# Substitutions in a minibinder against a Bacteroides restriction endonuclease subunit S

Target, restriction endonuclease subunit S from Bacteroides (possibly a single domain): MAKQLYDYWFVQFDFPNKDGKPYKSSGGEMVWNEKLKRMIPKEWTNANIYQLASISKETVNPQAQPNELFKHYSLPEYDKTGTYAEEYGIDIQSAKFIVTNNCILVSKLNPWTSRVICGNRGSNQICSTEFVVWNPASLKTKGFLFMLAKSAKFIEYCTQGATGTSHSHRRINPELMMKFDFPYNSEIAIKFSLLIENIIVHLHNNIAQLKVLTKQRDELLPLLMNGQITIE

Starting minibinder: PTVNEIGDRLYDKVEEEGKVTPEILEELRSYARKAREAIRRGEFDPAEKKDALGIISNLIWLLEQFPNAEEVVRRLKRILEEA

The two are predicted to dock like this:
């Protein structure tokens, strides 16, 4: 639903005009943009990701706090659950990037896999250095940035720019990632971000609920097979 | 192993260990020398050269967080400037 809304507003350019009608479909003026080599709405411009976010490379050594419980975003855990695993610092072997609730995490490894995480509320969040940590310049456009990072054009750009020695192990350089150009209007991006805010909260809650239910299943299944738990 | 395979493996080794040991630092110096010479001599076809420059760029990004690798980072940056 959020992807369809993103495409409707930022690919088809049918975001609401001043009368609440679809801009392009209602005859909204489109002009040629030389840098993007495409028609975009008259009051829009080209932008790149550096104009909306910066990269954070702040690190922590989890083993320096061996008894601390970290929320660790890794590529294997993302592929399994879509979120973090809870791990004690003694069990985390290498330095990790610090993650805050403002961040967006974008995997530079194998960009076609589209691994994007919108940072969650809470402390002790860390991630694999295979994620590029975006710090949005404004929280008002974080939702737009999240959906931009998941967009087909961004994934295609990163895939084309990725390098490596095998087809299945390629990385986009983070500096090149941030130079992706796109059509942009800040007012429309802010409005879009407000609309999807509740969808992002629902996504985080659903992932958290699935983790709890999966953990309960895994804990109960052995006990049921051994006859240690009966329905009361 | 090819120069590009050595570079990719060094990236993975540093990330897995979370540090740049003296052994890894010497391997990085050797890699930087070999990569520079391969580029200068035109030993890469265009696709291999694109990958070589990409691997060098990725190593720079990774190694910037390790102060003891600063000299290698400067050498790798110079290779990109010359290419």
């Amino acid at each position: 639903m959020a992807k369809q809304l993103y495409d409707y507003w930022f690919v088809q350019f049918d975001f609401p005009n001043k009368d609440g009608k679809p801009y392009k479909s209602s005859g909204g003026e489109m002009v040629w943009n030389e840098k993007l080599k495409r028609m975009i709405p008259k009051e829009w411009t080209n932008a790149n990701i550096y104009q909306l976010a910066s990269i954070s490379k702040e690190t922590v050594n989890p083993q320096a706090q061996p008894n601390e419980l970290f929320k660790h975003y890794s590529l294997p855990e993302y592929d399994k659950t879509g979120t973090y695993a809870e791990e004690y610092g003694i069990d985390i072997q290498s330095a990790k990037f610090i993650v805050t609730n403002n961040c967006i995490l974008v995997s530079k490894l194998n960009p076609w896999t589209s691994r994007v995480i919108c940072g969650n509320r809470g402390s002790n969040q860390i991630c694999s250095t295979e994620f590029v940590v975006w710090n949005p310049a404004s929280l008002k456009t974080k939702g737009f940035l999240f959906m931009l990072a998941k967009s087909a054009k961004f994934i295609e750009y990163c895939t084309q720019g990725a390098t490596g020695t095998s087809h299945s192990h390629r990385r986009i350089n983070p500096e090149l990632m941030m130079k992706f150009d796109f059509p942009y209007n800040s007012e429309i991006a802010i409005k879009f971000s407000l609309l999807i805010e509740n969808i992002i909260v629902h996504l985080h809650n659903n992932i958290a609920q699935l983790k709890v239910l999966t953990k309960q299943r895994d804990e109960l299944l052995p006990l049921l097979m051994n006859g240690q738990i009966t329905i009361e | 192993p090819t120069v590009n395979e050595i570079g990719d493996r060094l990236y993975d080794k540093v990330e897995e260990e979370g540090k740049v040991t003296p052994e890894i630092l010497e391997e990085l110096r050797s890699y930087a020398r070999k990569a520079r010479e391969a580029i200068r001599r035109g030993e890469f076809d265009p696709a291999e050269k694109k990958d070589a420059l990409g691997i060098i760029s990725n190593l720079i990004w990774l190694l910037e967080q390790f102060p003891n690798a600063e000299e290698v980072v400067r050498r790798l940056k110079r290779i990109l400037e010359e290419a």

All structures and binding outcomes here were computed, and none was measured.

## G54L

Binder G54, in helix 3, only grazed target T163. Leucine here was predicted to weaken binding greatly. L54 packed against T163, but binder K50 lost its contacts with target Q160 and T163, and binder D51 lost its hydrogen bond to target G164. The added bulk probably pushed this loop away from the helix. The starting design remained the incumbent, the best so far.

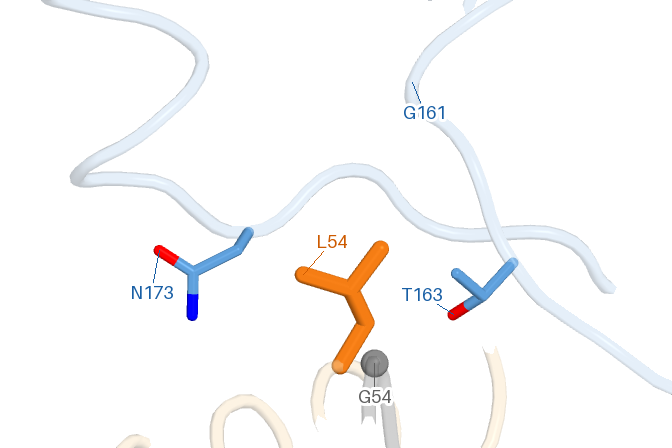
G54L near target G161, T163 and N173, with the old side chain gray, the new one orange and target residues blue. These views use one predicted model apiece and draw its polar contacts as dashes; the text follows the consensus of the predictions, so the two can differ.

## D51L/I55A

In helix 3, binder D51 hydrogen-bonded to the target's G164 backbone and formed a salt bridge with R170, while binder I55 brushed target T163 and T165. The predicted effect was strongly negative. The mutant could not be placed on the target with confidence and was dropped. Losing polar contacts and hydrophobic bulk could both have mattered.

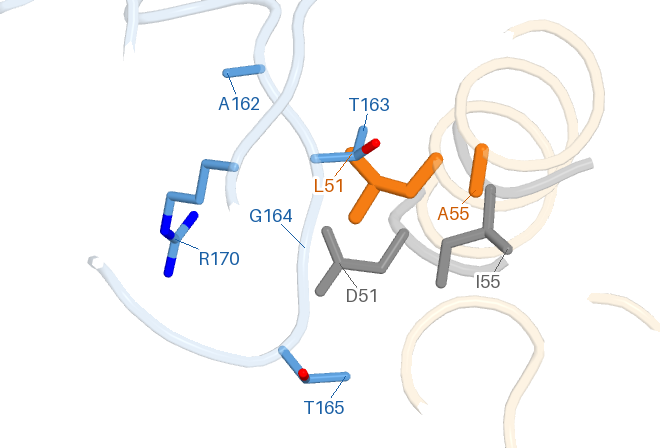
D51L/I55A beside target T163, G164, T165 and R170.

## K50Y/D51E

Binder K50 hydrogen-bonded to the target's Q160 backbone and lay against T163, next to D51 with its links to target G164 and R170. Changing both left predicted binding about the same, and the incumbent stayed. Y50 bonded to the target's G161 backbone instead, and E51 preserved the aspartate's interactions, suggesting that similar contacts had replaced the old ones.

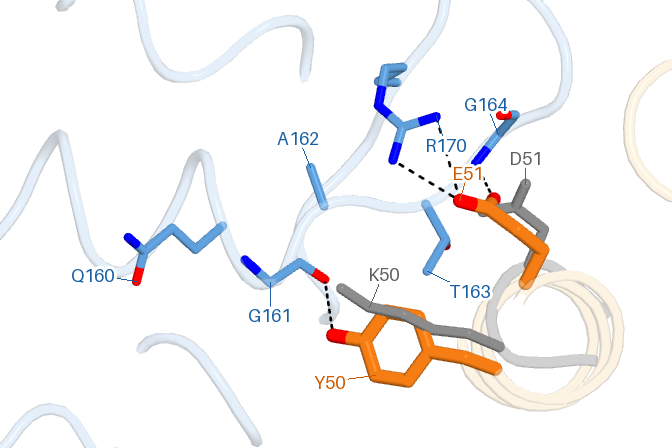
K50Y/D51E with target Q160 through G164 and R170.

## S57A

Binder S57, in helix 3, made only slight contact with target N173. Alanine was predicted to strengthen binding, and this mutant became the incumbent. The backbone of A57 hydrogen-bonded to N173. Alanine favors helices and has no hydroxyl to desolvate, which may have let the helix sit more snugly.

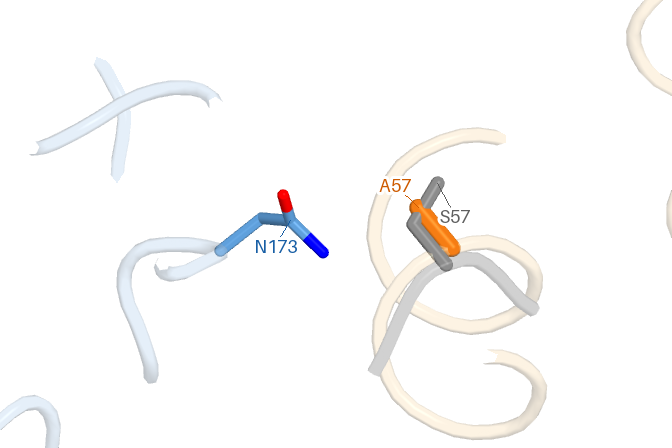
S57A next to target N173.

## K50Y/I55N

Binder K50 still contacted target Q160 and T163, and binder I55 lightly touched T163, G164 and T165. For this pair the predicted effect was negative, so neither substitution was kept. Y50 again bonded to the target's G161 backbone, while N55 only skimmed T163 and G164. Since tyrosine had been tolerated alongside D51E, the polar asparagine was the likelier cause, though it was not tested alone.

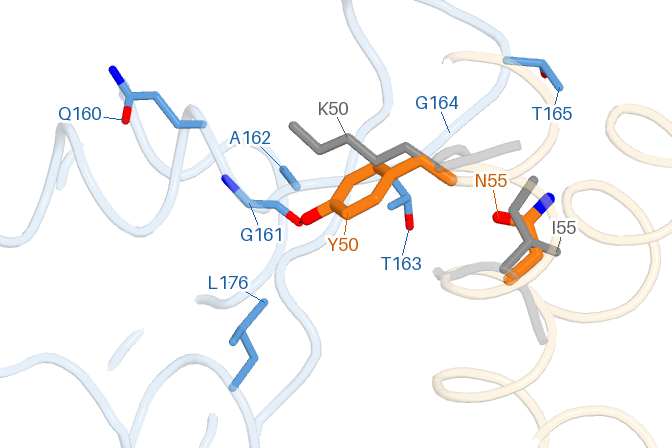
K50Y/I55N near target Q160 through T165 and L176.

## E5D

Binder E5, in helix 1, rested against target T165. Shortening it to aspartate made no appreciable predicted difference, and the incumbent stood. D5 kept the packing and added a hydrogen bond to T165, which perhaps gained little over bonding to water.

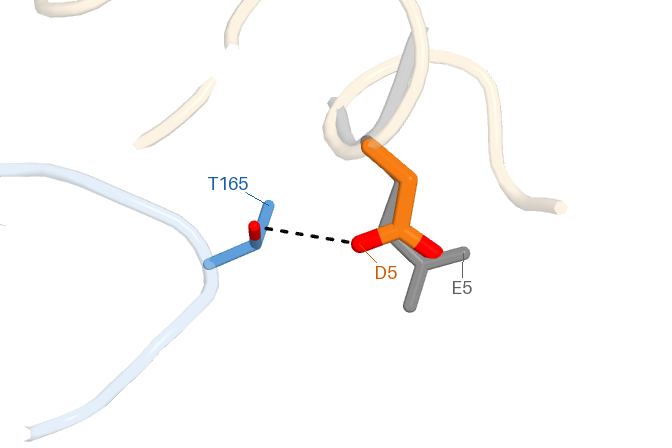
E5D beside target T165.

## D8L/D12E

In helix 1, binder D8 packed against target T165 and hydrogen-bonded to its side chain and backbone. Binder D12 had a hydrogen bond to target H169 and a salt bridge with R171. Together the substitutions were predicted to strengthen binding, and both entered the incumbent.

E12 retained those interactions and also packed against R171. L8 made only light contacts around target T165 and R171, and binder Y11 lost its hydrogen bond to target K108. Glutamate's longer reach may have helped, as may the higher helix propensity of both new residues, but neither can be credited alone.

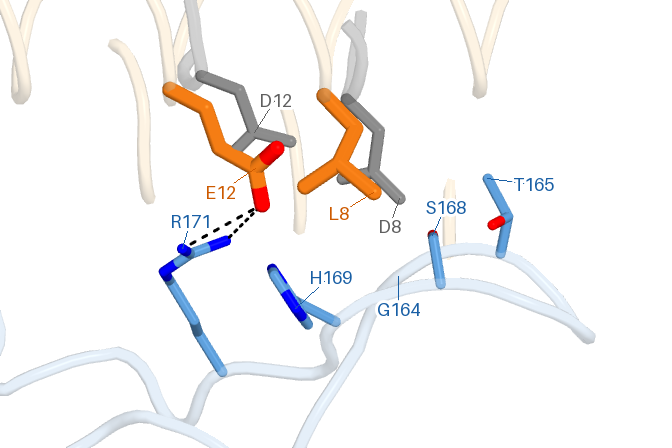
D8L/D12E among target G164, T165, S168, H169 and R171.

## E15L

Binder E15, in helix 1, formed a salt bridge with target K108 and a hydrogen bond with T129, though it also lay against the like-charged E130. With leucine, the predicted effect was heavily negative, and glutamate stayed. L15 merely packed on E130. The lost polar interactions apparently outweighed any relief from repulsion.

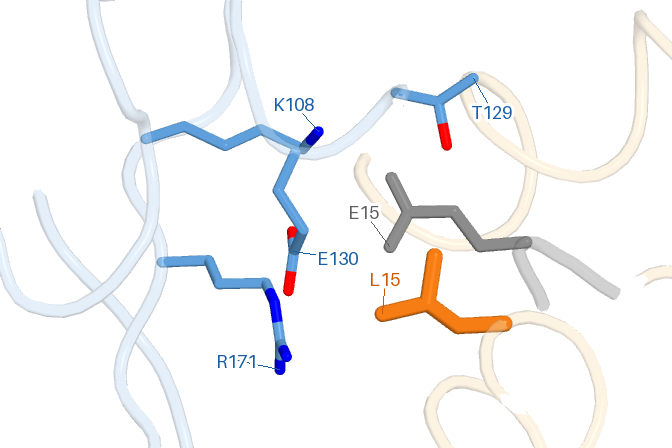
E15L with target K108, T129, E130 and R171.

## K50R

Binder K50 hydrogen-bonded to the backbone of target Q160. The predicted effect of arginine was neutral, so it was not adopted. R50 kept the bond, and binder Y11 regained its link to target K108. However, the new side chain lay near the positive target R170, which may have offset any benefit.

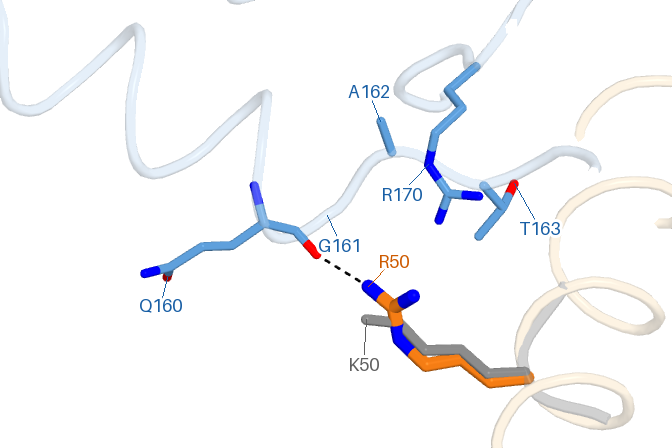
R50, from K50R, near target Q160 through T163 and R170.

## D51N

Binder D51 packed on target G164, bonded to its backbone and paired with R170. Asparagine was predicted to leave binding essentially unchanged, and the incumbent held. N51 kept the G164 contacts and replaced the salt bridge with a hydrogen bond to R170. Hydrogen bonding therefore seemed more important here than charge.

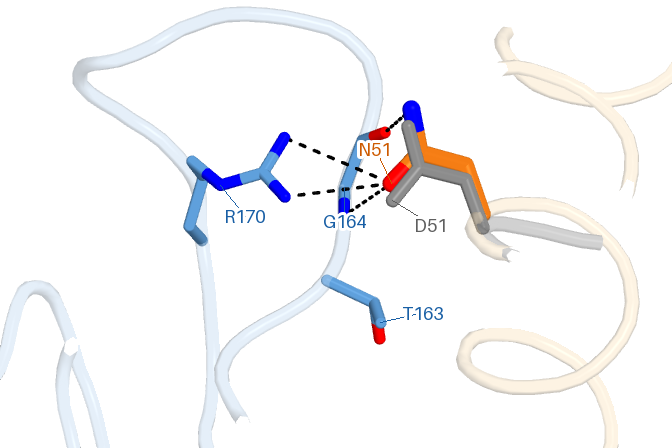
D51N facing target T163, G164 and R170.

## G54A

Binder G54, in glancing contact with target T163, received a single methyl group. This was predicted to weaken binding severely. No reliable bound arrangement emerged, and glycine was retained. Taken with G54L, the result suggested that the target loop passed too close to admit a side chain.

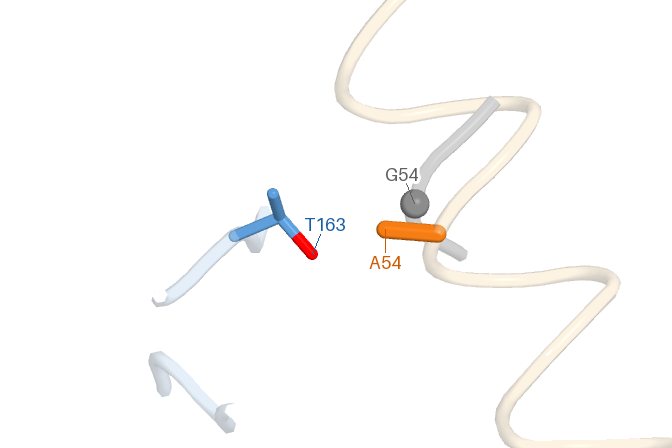
G54A beside target T163.

## E15T

Binder E15, the partner of target K108 and T129, was changed to a short polar residue. The predicted effect was negative, though less so than with leucine, and the mutant was set aside. T15 only brushed target S94, T129 and E130. Like leucine, threonine lacked the charge, and probably the reach, to reproduce glutamate's interactions.

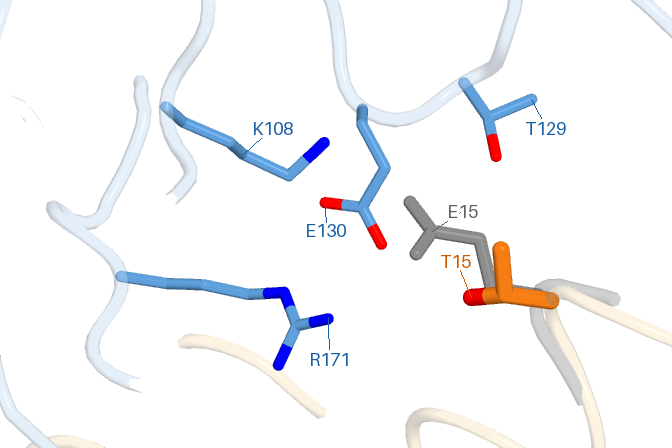
E15T near target K108, T129, E130 and R171.

## L8A/D51G

Binder L8 lightly contacted target T165, S168, H169 and R171, while D51 engaged target G164 and R170. Truncating both had a large negative predicted effect. The mutant yielded no dependable complex and was discarded. As with D51L/I55A, position 51 had lost its polar side chain, a plausible cause, but the accompanying substitution again prevented a firm attribution.

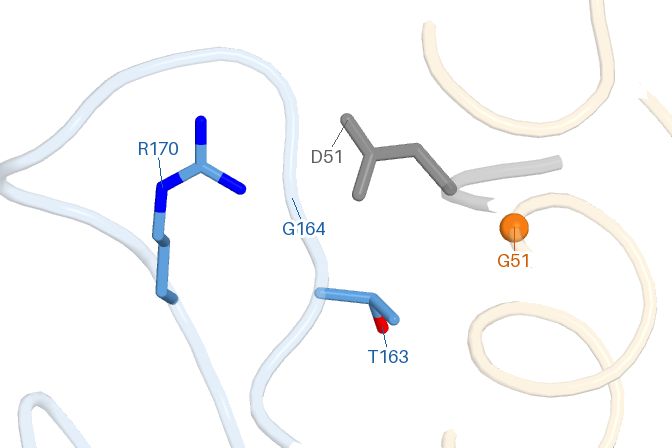
D51G with target T163, G164 and R170.

## E5N

Binder E5 still packed against target T165. Asparagine neither strengthened nor weakened predicted binding to any real degree, so E5 remained. Like aspartate, N5 packed on T165 and hydrogen-bonded to it, implying little preference for charge or length among these polar residues.

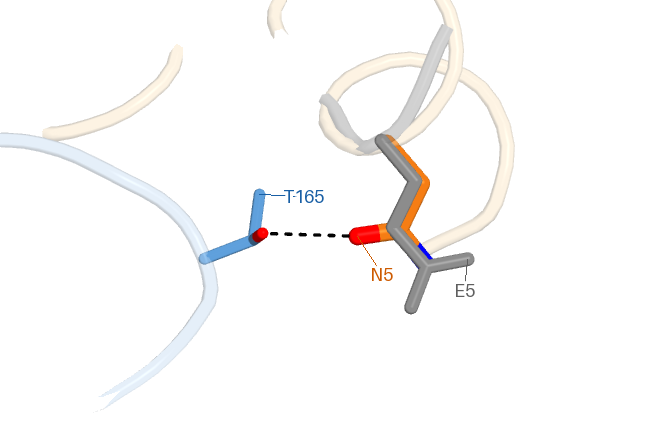
E5N next to target T165.

## I55T

Binder I55 now packed against target G164. Threonine was predicted to weaken binding and was not carried forward. T55 lost that packing and just grazed target T163, although binder Y11 recovered its bond to target K108. Consistent with the earlier mutants containing I55A and I55N, this position appeared to need a sizable hydrophobic side chain.

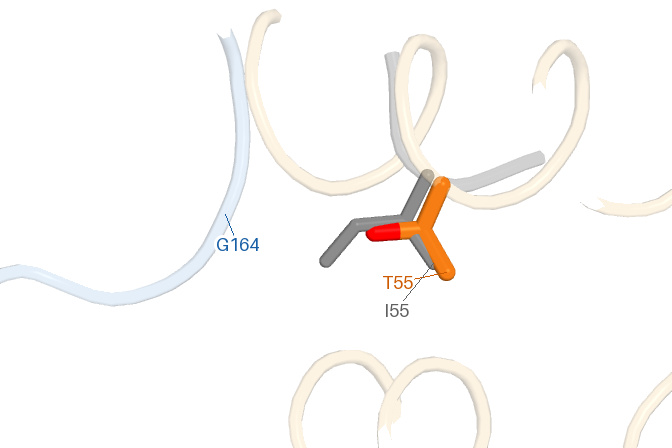
I55T beside target G164.

## Q65L

Binder Q65, in helix 3, had only marginal contact with target T59. The predicted effect of leucine was positive, making this mutant the incumbent. L65 packed against target K57 and F97, and binder Y11 again bonded to target K108. That bond had also returned in mutants that did not improve, so the likelier explanation was leucine's fit against the aromatic ring and the lysine's hydrocarbon stem.

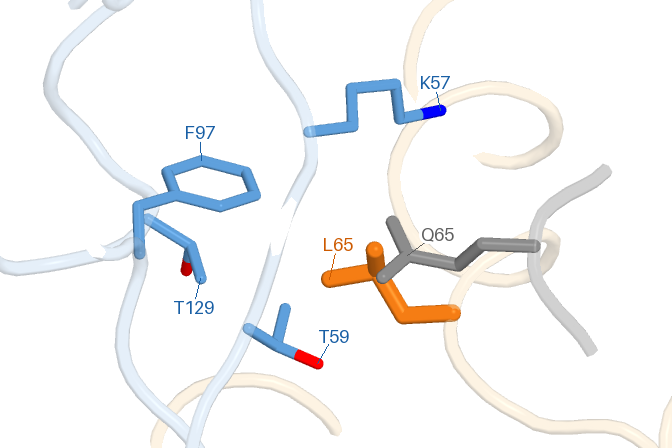
Q65L among target K57, T59, F97 and T129.

## The resulting design

The best design carried D8L/D12E/S57A/Q65L. It was predicted to bind far more strongly than the starting minibinder, with a confidently modelled interface.

Final sequence: PTVNEIGLRLYEKVEEEGKVTPEILEELRSYARKAREAIRRGEFDPAEKKDALGIIANLIWLLELFPNAEEVVRRLKRILEEA

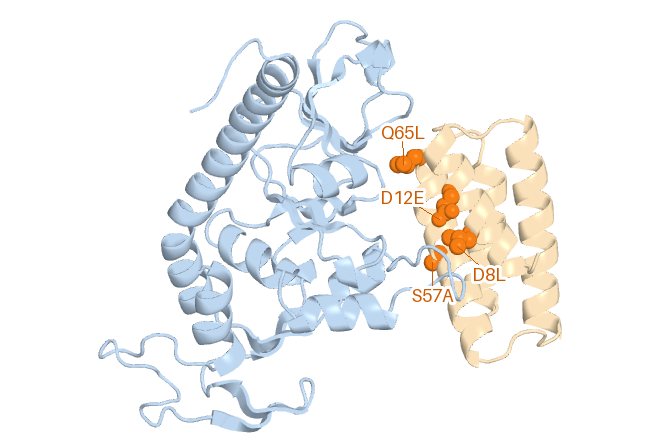
The final complex, with the target pale blue, the binder pale orange and the side chains that differ from the start as orange spheres.

## What the predictions favor

Along the target loop from Q160 to T165, the predictions favored glycine at binder position 54, a large hydrophobic residue at 55, and a hydrogen-bonding side chain at 51 to engage target G164 and R170. Aspartate and asparagine both served there, as did glutamate alongside Y50. Binder positions 5 and 50 tolerated several residues without gain.

On binder helix 1, the preference was for E15 near target K108 and T129, and for L8 together with E12, the latter pairing with target R171. Further along helix 3, A57 and L65 were favored, with L65 covering target K57 and F97. Binder Y11, W61 and E64 also held contacts, at target K108 and R171, K57 and P174, and K57 respectively, but were never varied.

The predictions argued against adding a side chain at binder position 54, placing small or polar residues at 55, and giving up the glutamate at 15. Less certainly, they also disfavored removing the polar group at 51.